# Substitutions in an antibody Fv against a putative Se/S carrier protein

The target was a putative Se/S carrier protein-like domain-containing protein from Eubacteriales, and the binder was an antibody Fv.

Target sequence: MERKYMKDNYYIAVFQSRNHSVQLYQYLSRQKYTQYELISTPCRIKAGCSYSIKFTDIKDYDLLKNIADKSNKNIYALYEVTRQNGKRVLNKLDI

Starting binder: VH: EVQLVQSGAEVKKPGSSVKVSCKASGYTFTDYNMHWVRQAPGQGLEWIGEIDPEDGDTNYNQKFKDRATLTVDKSTSTAYMELSSLRSEDTAVYYCARWGEVFDDYSVFDIWGQGTLVTVSS VL: DIQMTQSPSSVSASVGDRVTITCKASQGVFSQLAWYQQKPGKSPKLLIYADGNRASGVPSRFSDSGSGTDFTLTISSLQPEDFATYFCQQNIILPITFGGGTKVEIK

Backbone model:
Amino acid sequence: MERKYMKDNYYIAVFQSRNHSVQLYQYLSRQKYTQYELISTPCRIKAGCSYSIKFTDIKDYDLLKNIADKSNKNIYALYEVTRQNGKRVLNKLDI
Amino acid sequence: EVQLVQSGAEVKKPGSSVKVSCKASGYTFTDYNMHWVRQAPGQGLEWIGEIDPEDGDTNYNQKFKDRATLTVDKSTSTAYMELSSLRSEDTAVYYCARWGEVFDDYSVFDIWGQGTLVTVSS
Amino acid sequence: DIQMTQSPSSVSASVGDRVTITCKASQGVFSQLAWYQQKPGKSPKLLIYADGNRASGVPSRFSDSGSGTDFTLTISSLQPEDFATYFCQQNIILPITFGGGTKVEIK
């Protein structure tokens, strides 16, 4: 069985509308920005079952935010994800 | 163990309403959205809607939005689906299903209730 | 709405046969596709989720392939307990939609 294992910290941008993350990801994918992944929003964040955009380098947040703001697809929250004893720990960051 | 246990089979007349219950156990009820899916005899699966049990926020399949009402009772860890103005084509098995995380990045229907047969006949 | 077109609607096969089931989405769903197994009289059970990952306890004879719009579930060597109906499901865009199902019958 192939599984993704998280070796480093990563970030999750959470959107106000579930359609916004999907639409933005479609644009990012067409523009060949491969640093972004579409994932299910963690249920603990309570955005309702929706999608978020994952990336591994905080420097990629500025580009994502600029594109999101220009297309009026506002980012609701930003989280840093770390692991402690194999468990995912979510730390909300200032945006 | 994680379980979703549904109320028993119902026989209803056209034009009436039915309310199916789904009692959750073995997990924190408010951590996961609850979905409702139906399956008419010999047919595929059809999504009715979802509810966030923390705040009661809902999303409905447009097909059902005028007739379906999803609610929860947090004190009993129970979700409810009510369908009004019943027709013969509403005859189906109705399932509740938890929207769970299978691994960090993916959510799926990981736990299903046993199903509730609702028969609508004159 | 994203329509999920599943084929064939049924297949008769012998134990040990390779069975393939296809699922086509009316628009791209990336790799966000799940497969469920449903035995007669039972509720559906998760089989495979996004990027071809098998759910816990699912045998390695089950695999999927594809991305975007075209997906295939493969049972590499059919076993008697695989007698069931299989559904694909997308969840990228509401409403959540399922394929029409493929009934696998053992001769």
């Amino acid at each position: 069985m192939e599984r993704k294992y998280m070796k480093d910290n990563y970030y999750i941008a959470v959107f106000q509308s579930r359609n916004h993350s999907v639409q933005l990801y479609q644009y990012l994918s067409r523009q060949k920005y491969t640093q972004y992944e579409l994932i299910s929003t963690p249920c603990r964040i309570k955005a309702g079952c929706s999608y978020s955009i994952k990336f591994t380098d905080i420097k990629d947040y500025d580009l994502l935010k600029n594109i999101a703001d220009k297309s009026n697809k506002n980012i609701y929250a930003l989280y840093e994800v770390t692991r402690q004893n194999g468990k995912r720990v979510l730390n909300k960051l200032d945006i | 163990e994680v379980q979703l246990v549904q109320s028993g089979a119902e026989v209803k007349k056209p034009g009436s309403s039915v309310k199916v219950s789904c009692k959750a156990s073995g997990y924190t009820f408010t951590d996961y959205n609850m979905h409702w899916v139906r399956q008419a005899p010999g047919q595929g699966l059809e999504w009715i809607g979802e509810i966030d049990p923390e705040d009661g926020d809902t999303n409905y399949n447009q097909k059902f939005k005028d007739r379906a009402t999803l609610t929860v009772d947090k004190s009993t860890s129970t979700a409810y689906m009510e369908l009004s103005s019943l027709r013969s084509e509403d005859t189906a098995v109705y399932y509740c299903a938890r929207w769970g995380e299978v691994f960090d990045d993916y959510s799926v229907f990981d736990i299903w209730g046993q199903g509730t047969l609702v028969t609508v006949s004159s | 709405d994203i329509q999920m077109t599943q084929s064939p609607s049924s297949v008769s096969a012998s134990v040990g046969d390779r069975v393939t089931i296809t699922c086509k989405a009316s628009q791209g769903v990336f790799s966000q596709l799940a497969w469920y197994q449903q035995k007669p009289g039972k509720s559906p059970k998760l089989l495979i989720y996004a990027d071809g990952n098998r759910a816990s306890g699912v045998p390695s004879r089950f695999s999927d392939s594809g991305s975007g719009t075209d997906f295939t579930l493969t049972i590499s060597s059919l076993q008697p307990e695989d007698f069931a109906t299989y559904f694909c499901q997308q969840n990228i865009i509401l409403p959540i939609t399922f394929g029409g199902g493929t009934k696998v019958e053992i001769k």

Every structure and binding outcome described here was computed, and none was measured. Numbering runs sequentially along each chain and follows no antibody scheme.

The site spanned helices, strands and loops of the target. In the starting model, CDR-H3 met the strand at target Ser40 and placed acidic side chains against target Lys54, Arg83 and Arg88. The heavy chain also reached target Cys43 and Cys49, while the light chain covered target Arg18, Val22, Tyr25, Gln26, Leu38 and Tyr51.

## 1. Heavy Y106I

The heavy Y106I variant showed reduced predicted binding compared with the starting design. Heavy Tyr106, in CDR-H3, had only grazed target Ser40, and the isoleucine variant could not be placed reliably. So faint a contact does not explain the loss, although a β-branched residue may have suited the loop poorly. Tyrosine stayed.

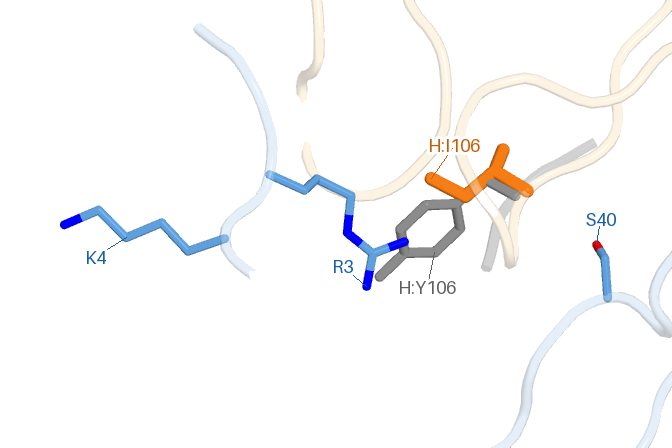
Heavy Y106I with target Arg3, Lys4 and Ser40, showing the old side chain in gray, the new one in orange and target residues in blue. Here and below, any dashes link polar atoms that lie close in one sampled model; a bond that most other predictions lack is treated as absent in the text.

## 2. Heavy Y32N

The heavy Y32N variant was expected to bind more strongly than the starting design. Both tyrosine and asparagine at this CDR-H1 position merely brushed target Cys43, so the contacts leave the gain unexplained. The aromatic ring was apparently dispensable, and this variant became the best design so far.

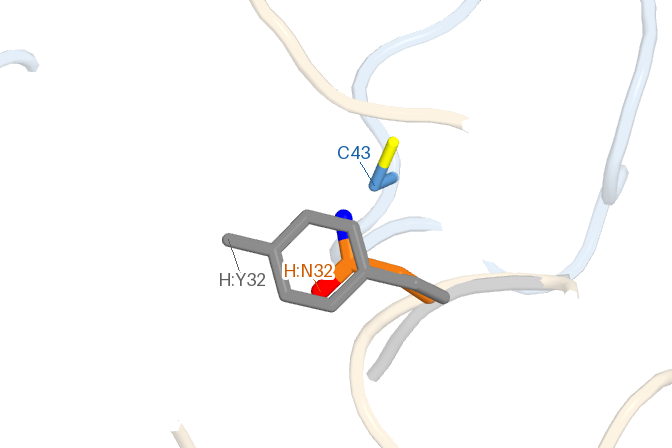
Heavy Y32N beside target Cys43.

## 3. Heavy Y106D/S107D and light F30M

Taken together, heavy Y106D/S107D and light F30M gave much weaker predicted binding than the best design so far. Heavy Tyr106 had skimmed target Ser40, and the backbone of heavy Ser107 had hydrogen-bonded to it. Light Phe30, in CDR-L1, had rested against target Val22, Tyr25, Gln26 and Leu38.

No dependable complex emerged. A flexible methionine may cover that patch less well than a flat ring, but the three effects could not be separated. The set was dropped.

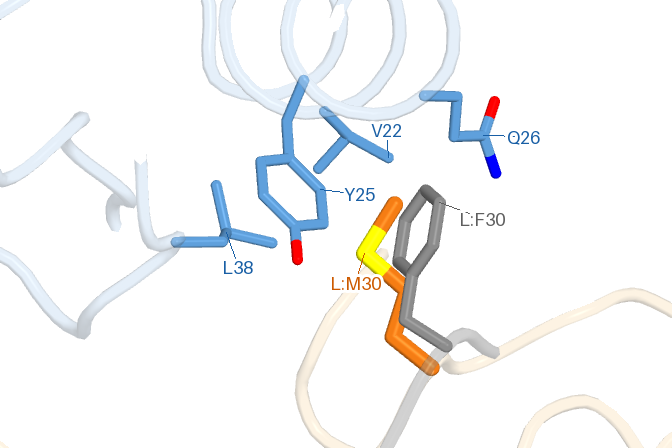
Light F30M among target Val22, Tyr25, Gln26 and Leu38.

## 4. Heavy Y106N/S107N and light Q32M

The model output for heavy Y106N/S107N with light Q32M was severely impaired binding. The two heavy positions again bordered target Ser40. Light Gln32, in CDR-L1, had hydrogen-bonded to the backbone of target Leu38 and leaned on target Tyr51. Methionine lacks the amide that made this bond, which may have contributed, though the variant's placement was too uncertain to tell. None of the three was kept.

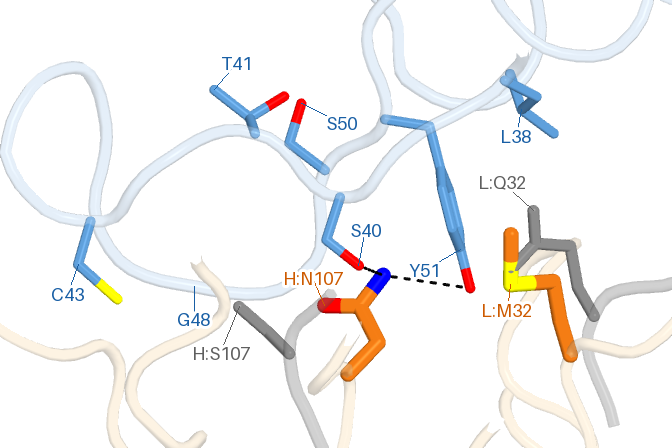
Heavy S107N and light Q32M with target residues including Leu38, Ser40 and Tyr51.

## 5. Heavy V102T

Given heavy V102T, predicted binding dropped. Heavy Val102, in CDR-H3, had no persistent target contact, and the variant yielded no trustworthy binding geometry. Threonine has nearly the shape of valine, with a hydroxyl replacing a methyl, so added polarity may have disturbed the loop itself. Valine was retained.

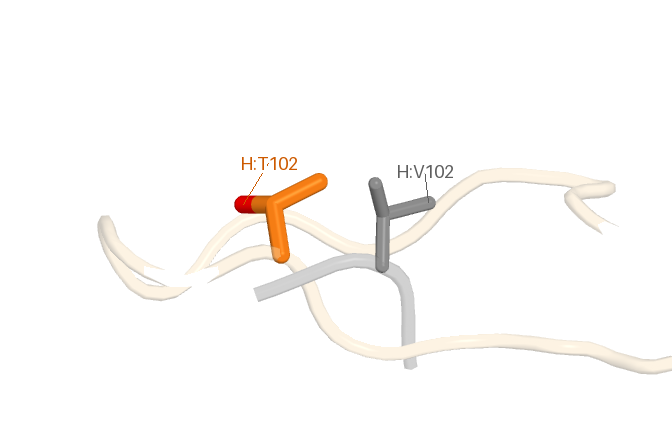
Heavy V102T, with no target residue near enough to draw.

## 6. Heavy W99K/D105E and light N91Y

Given heavy W99K/D105E and light N91Y, the model expected greatly diminished binding. Heavy Trp99 had lain against target Cys49. Heavy Asp105, though close to acidic target Glu37, had contacted target Ile39, paired backbones with target Ser40 and formed a salt bridge with target Lys54. Light Asn91, in CDR-L3, had hydrogen-bonded to target Arg18 and Tyr51.

The variant exchanged a ring for a charge, lengthened an acid and enlarged a small polar residue. Any of these could have spoiled the fit, and no reliable structure showed which. All were discarded.

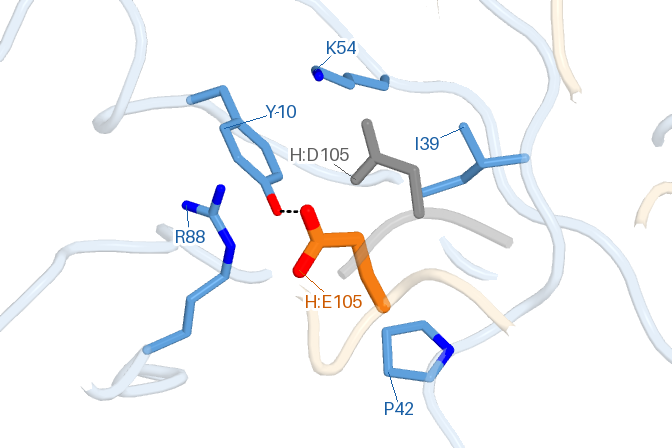
Heavy D105E with target Tyr10, Ile39, Pro42, Lys54 and Arg88.

## 7. Heavy F103D

The heavy F103D variant showed greatly improved predicted binding. Neither residue kept a steady contact with the target, so direct interactions do not account for this. Aspartate may have spared CDR-H3 an exposed hydrophobic ring, or strengthened its long-range attraction to target Arg83 and Arg88. The substitution was carried forward alongside heavy Y32N.

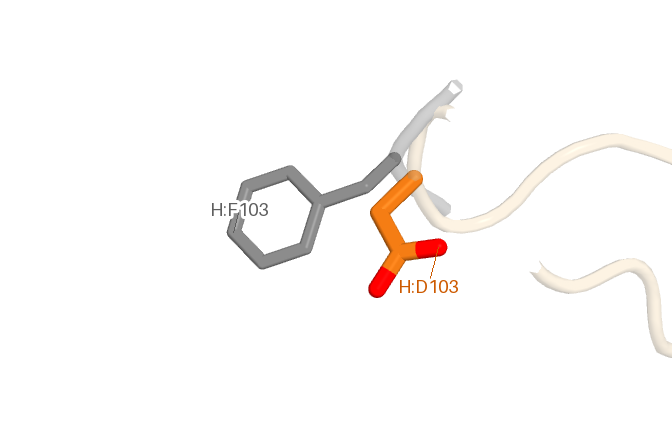
Heavy F103D, with no target residue within drawing range.

## 8. Heavy V102T beside heavy Asp103

In this new background, the heavy V102T variant was expected to bind far more weakly than the best design so far. Neither valine nor threonine steadily engaged the target, but neighbouring contacts shifted. Heavy Asp104 lost its salt bridge to target Arg83, along with its backbone hydrogen bond and packing at target Arg88. Heavy Asp105 gained a hydrogen bond to target Tyr10 and a salt bridge to target Arg88, and light Leu94 reached target Cys49.

These gains evidently did not compensate. Valine, which stayed, probably helped position the loop's acids: a residue can matter without touching the target.

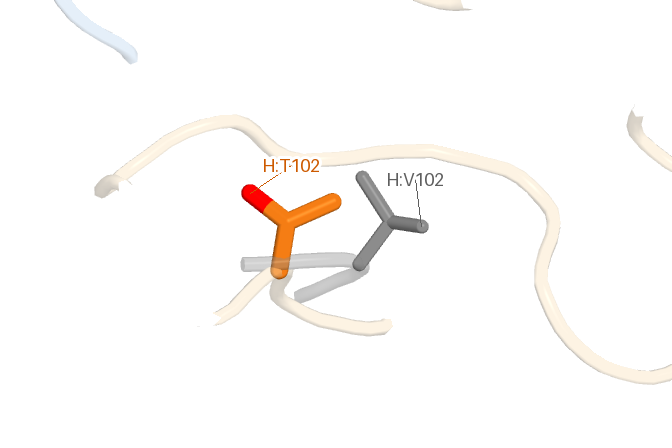
Heavy V102T in close-up, where no target residue is close enough to appear.

## 9. Heavy N33Q/D104G and light L94D

As a set, heavy N33Q/D104G and light L94D left the binder far less tightly bound in the prediction. In CDR-H1, heavy Gln33 stayed against target Ala47 and Gly48, but the hydrogen bond moved from the backbone of target Ala47 to that of Cys49. Heavy Gly104 kept the backbone bond to target Arg88 and lost the salt bridge to target Arg83. Light Asp94 replaced leucine's packing against target Arg18 with a salt bridge.

Elsewhere, heavy Asp105 gained a salt bridge to target Arg88, and light Ile92 lost its backbone bond to target Arg18. New charge pairs thus did not guarantee a better design, and the set was rejected.

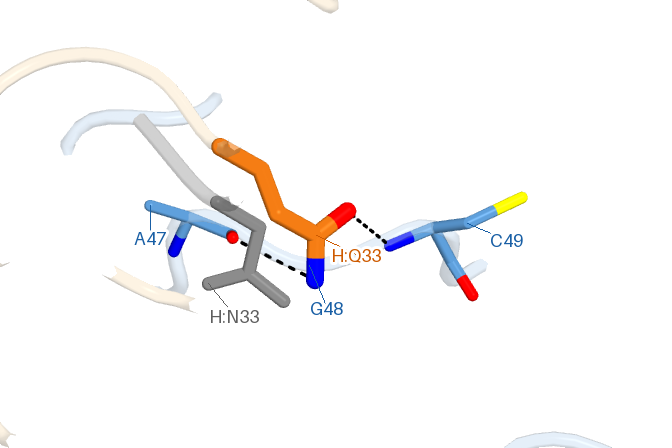
Heavy N33Q with target Ala47, Gly48 and Cys49.

## 10. Heavy Y106R

The model output for heavy Y106R was essentially unaltered binding. Tyrosine had grazed target Leu38 and Ser40, whereas arginine grazed only Ser40, and light Ile92 lost its backbone bond to target Arg18. This position may accept a long side chain more readily than a β-branched one, although isoleucine was tried in a different background. Tyrosine remained.

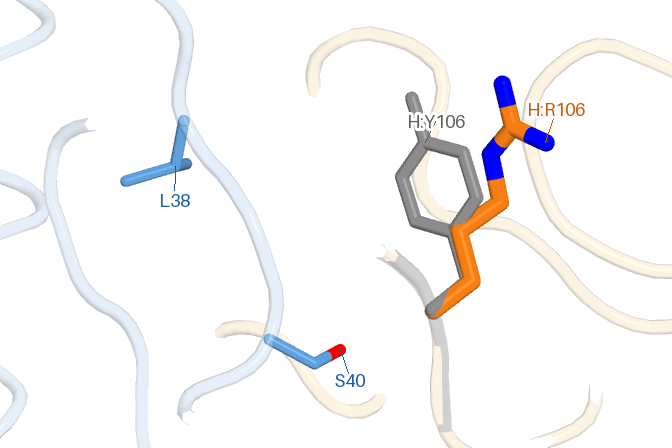
Heavy Y106R near target Leu38 and Ser40.

## 11. Heavy G100L and light I92E/I93Q

With heavy G100L and light I92E/I93Q, computed binding fell sharply. Heavy Gly100 had made no lasting target contact, and light Ile93 had only brushed target Arg18. Light Ile92 had nestled against target Val22 and Tyr51 while its backbone bonded to target Arg18.

The variant could not be positioned with confidence. A carboxylate on a nonpolar patch and added bulk in CDR-H3 were both plausible causes. The set was not kept.

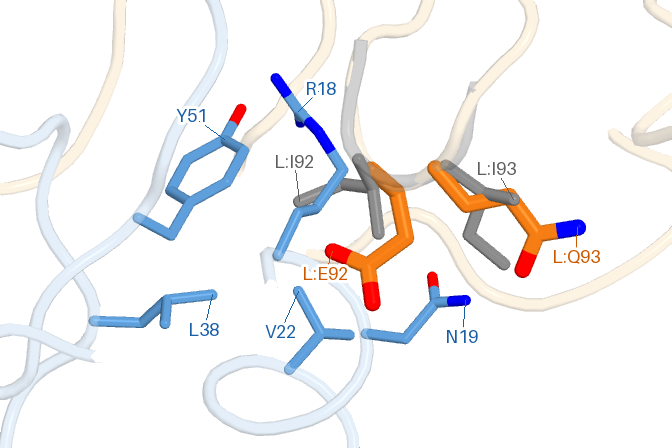
Light I92E/I93Q laid onto the earlier design's pose, with target Arg18, Asn19, Val22, Leu38 and Tyr51.

## 12. Heavy D104I

Given heavy D104I, the model expected much diminished binding. Isoleucine still lay against target Arg88, but the backbone bond to that residue and the salt bridge to target Arg83 disappeared. Heavy Asn33 also lost its packing with target Ala47, as did light Phe30 with target Val22.

Heavy Asp105 gained a hydrogen bond to target Tyr10 and escaped the like charge of target Glu37, without rescuing the variant. Nonpolar contact apparently could not replace the charge pair, and aspartate stayed.

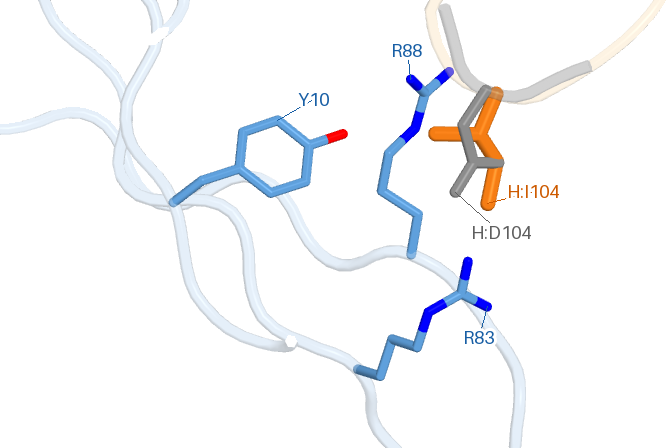
Heavy D104I with target Tyr10, Arg83 and Arg88.

## 13. Light I92R

The light I92R variant showed greatly reduced predicted binding. Isoleucine had offered a compact hydrophobic surface to target Val22 and Tyr51, and with arginine no convincing complex formed. Both charges had now fared badly here, glutamate in company with other substitutions, which suggests a preference for a nonpolar side chain. Isoleucine was retained.

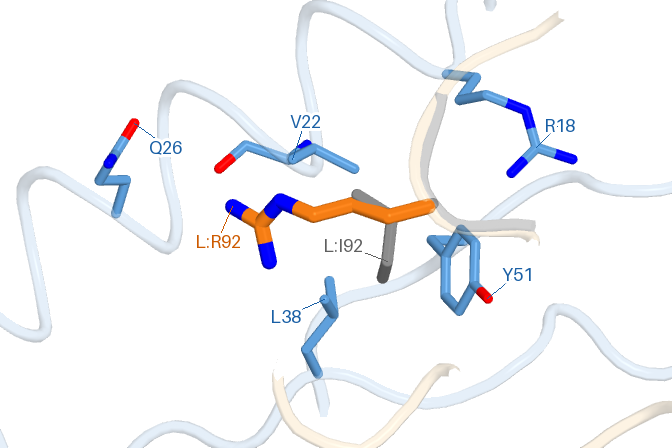
Light I92R overlaid on the earlier design's pose, with target Arg18, Val22, Gln26, Leu38 and Tyr51.

## 14. Heavy N33D/E101D and light I93Q

The variant with heavy N33D/E101D and light I93Q was predicted to bind more strongly than the best design so far. Heavy Asp101 preserved glutamate's salt bridge to target Arg88 and its packing and hydrogen bond at target Cys43, and added contact with target Pro42. Heavy Asp33 stayed against target Gly48 but released target Ala47. Light Gln93, like isoleucine, scarcely reached target Arg18, and light Ile92 lost its backbone bond to that residue.

The shorter acid at heavy position 101 may have fitted the target loop more snugly, but no variant isolated it. All three substitutions were carried forward.

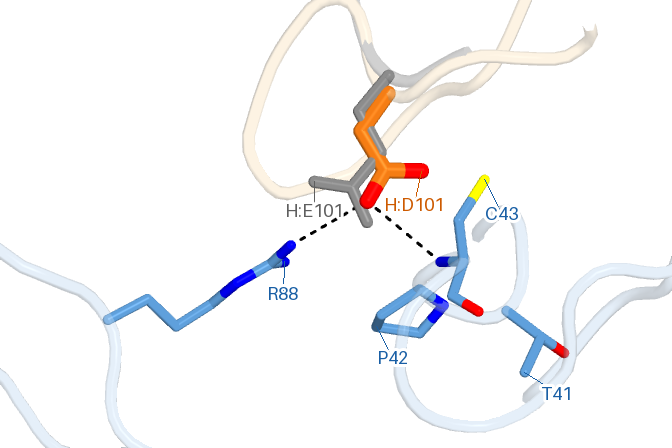
Heavy E101D with target Thr41, Pro42, Cys43 and Arg88.

## 15. Light F30Y

Taken alone, light F30Y was modelled as binding less tightly than the best design so far. Phenylalanine had contacted target Val22, Tyr25, Gln26 and Leu38, whereas tyrosine kept only Tyr25. A hydroxyl is costly to bury without a partner, so it may have displaced the ring from this largely nonpolar patch. Phenylalanine stayed.

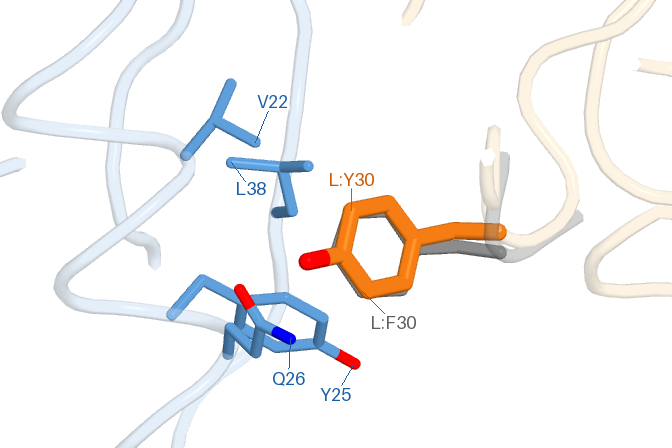
Light F30Y with target Val22, Tyr25, Gln26 and Leu38.

## 16. Heavy G100F

The model output for heavy G100F was strongly impaired binding. Glycine had lightly touched target Cys43, and phenylalanine found no stable target contact. CDR-H3 may need glycine's small size or backbone freedom here, an inference that also fits the earlier variant containing heavy G100L. Glycine was kept.

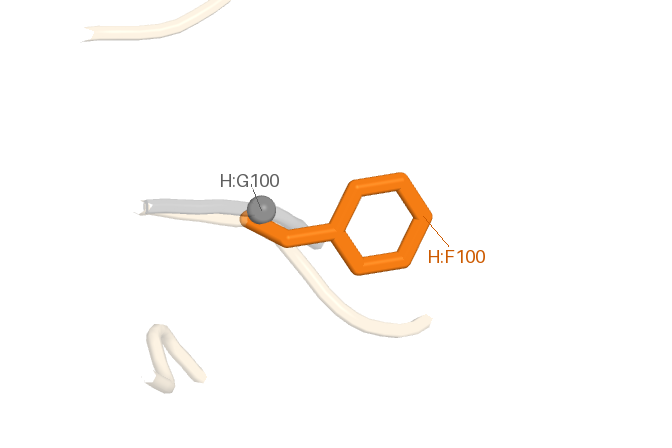
Heavy G100F with the old binder laid onto the new pose and no target residue near enough to draw.

## The best design and what the target wants

The best design overall was variant 14, carrying heavy Y32N/N33D/E101D/F103D and light I93Q. Its predicted binding was far better than that of the start, and its interface was modelled with confidence.

Final binder: VH: EVQLVQSGAEVKKPGSSVKVSCKASGYTFTDNDMHWVRQAPGQGLEWIGEIDPEDGDTNYNQKFKDRATLTVDKSTSTAYMELSSLRSEDTAVYYCARWGDVDDDYSVFDIWGQGTLVTVSS VL: DIQMTQSPSSVSASVGDRVTITCKASQGVFSQLAWYQQKPGKSPKLLIYADGNRASGVPSRFSDSGSGTDFTLTISSLQPEDFATYFCQQNIQLPITFGGGTKVEIK

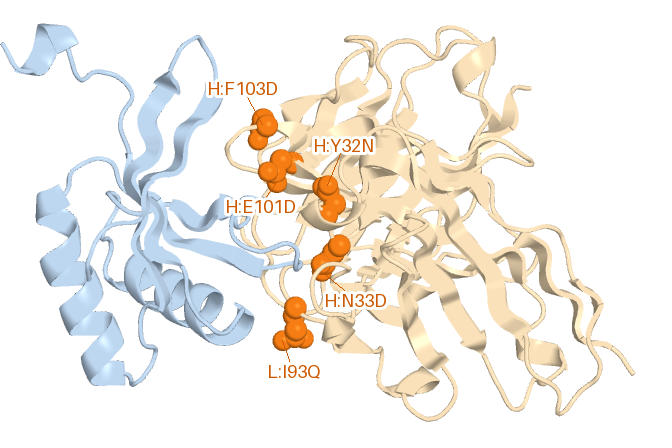
The whole final complex, with the target pale blue, the binder pale orange and side chains that differ from the start as orange spheres.

The predictions favored an acidic CDR-H3, with heavy Asp101, Asp104 and Asp105 paired with target Arg88, Arg83 and Lys54, respectively. Backbone hydrogen bonds from heavy Asp105 and Ser107 held target Ser40, while heavy Asp33, His35 and Trp99 covered target Gly48 and Cys49. Among heavy positions with little direct contact, the preferences were asparagine at 32, glycine at 100, valine at 102, aspartate at 103, and tyrosine or arginine at 106.

On the light chain, the predictions favored nonpolar Phe30 and Ile92 against the surface around target Val22. Beside them, the amide residues light Gln32 and Asn91 hydrogen-bonded to target Leu38 and Tyr51, and light Leu94 lay along target Arg18. The changes to avoid, by these predictions, were a charge at light 92, a hydroxyl at light 30 or heavy 102, bulk at heavy 100, isoleucine at heavy 106, and loss of the acid at heavy 104.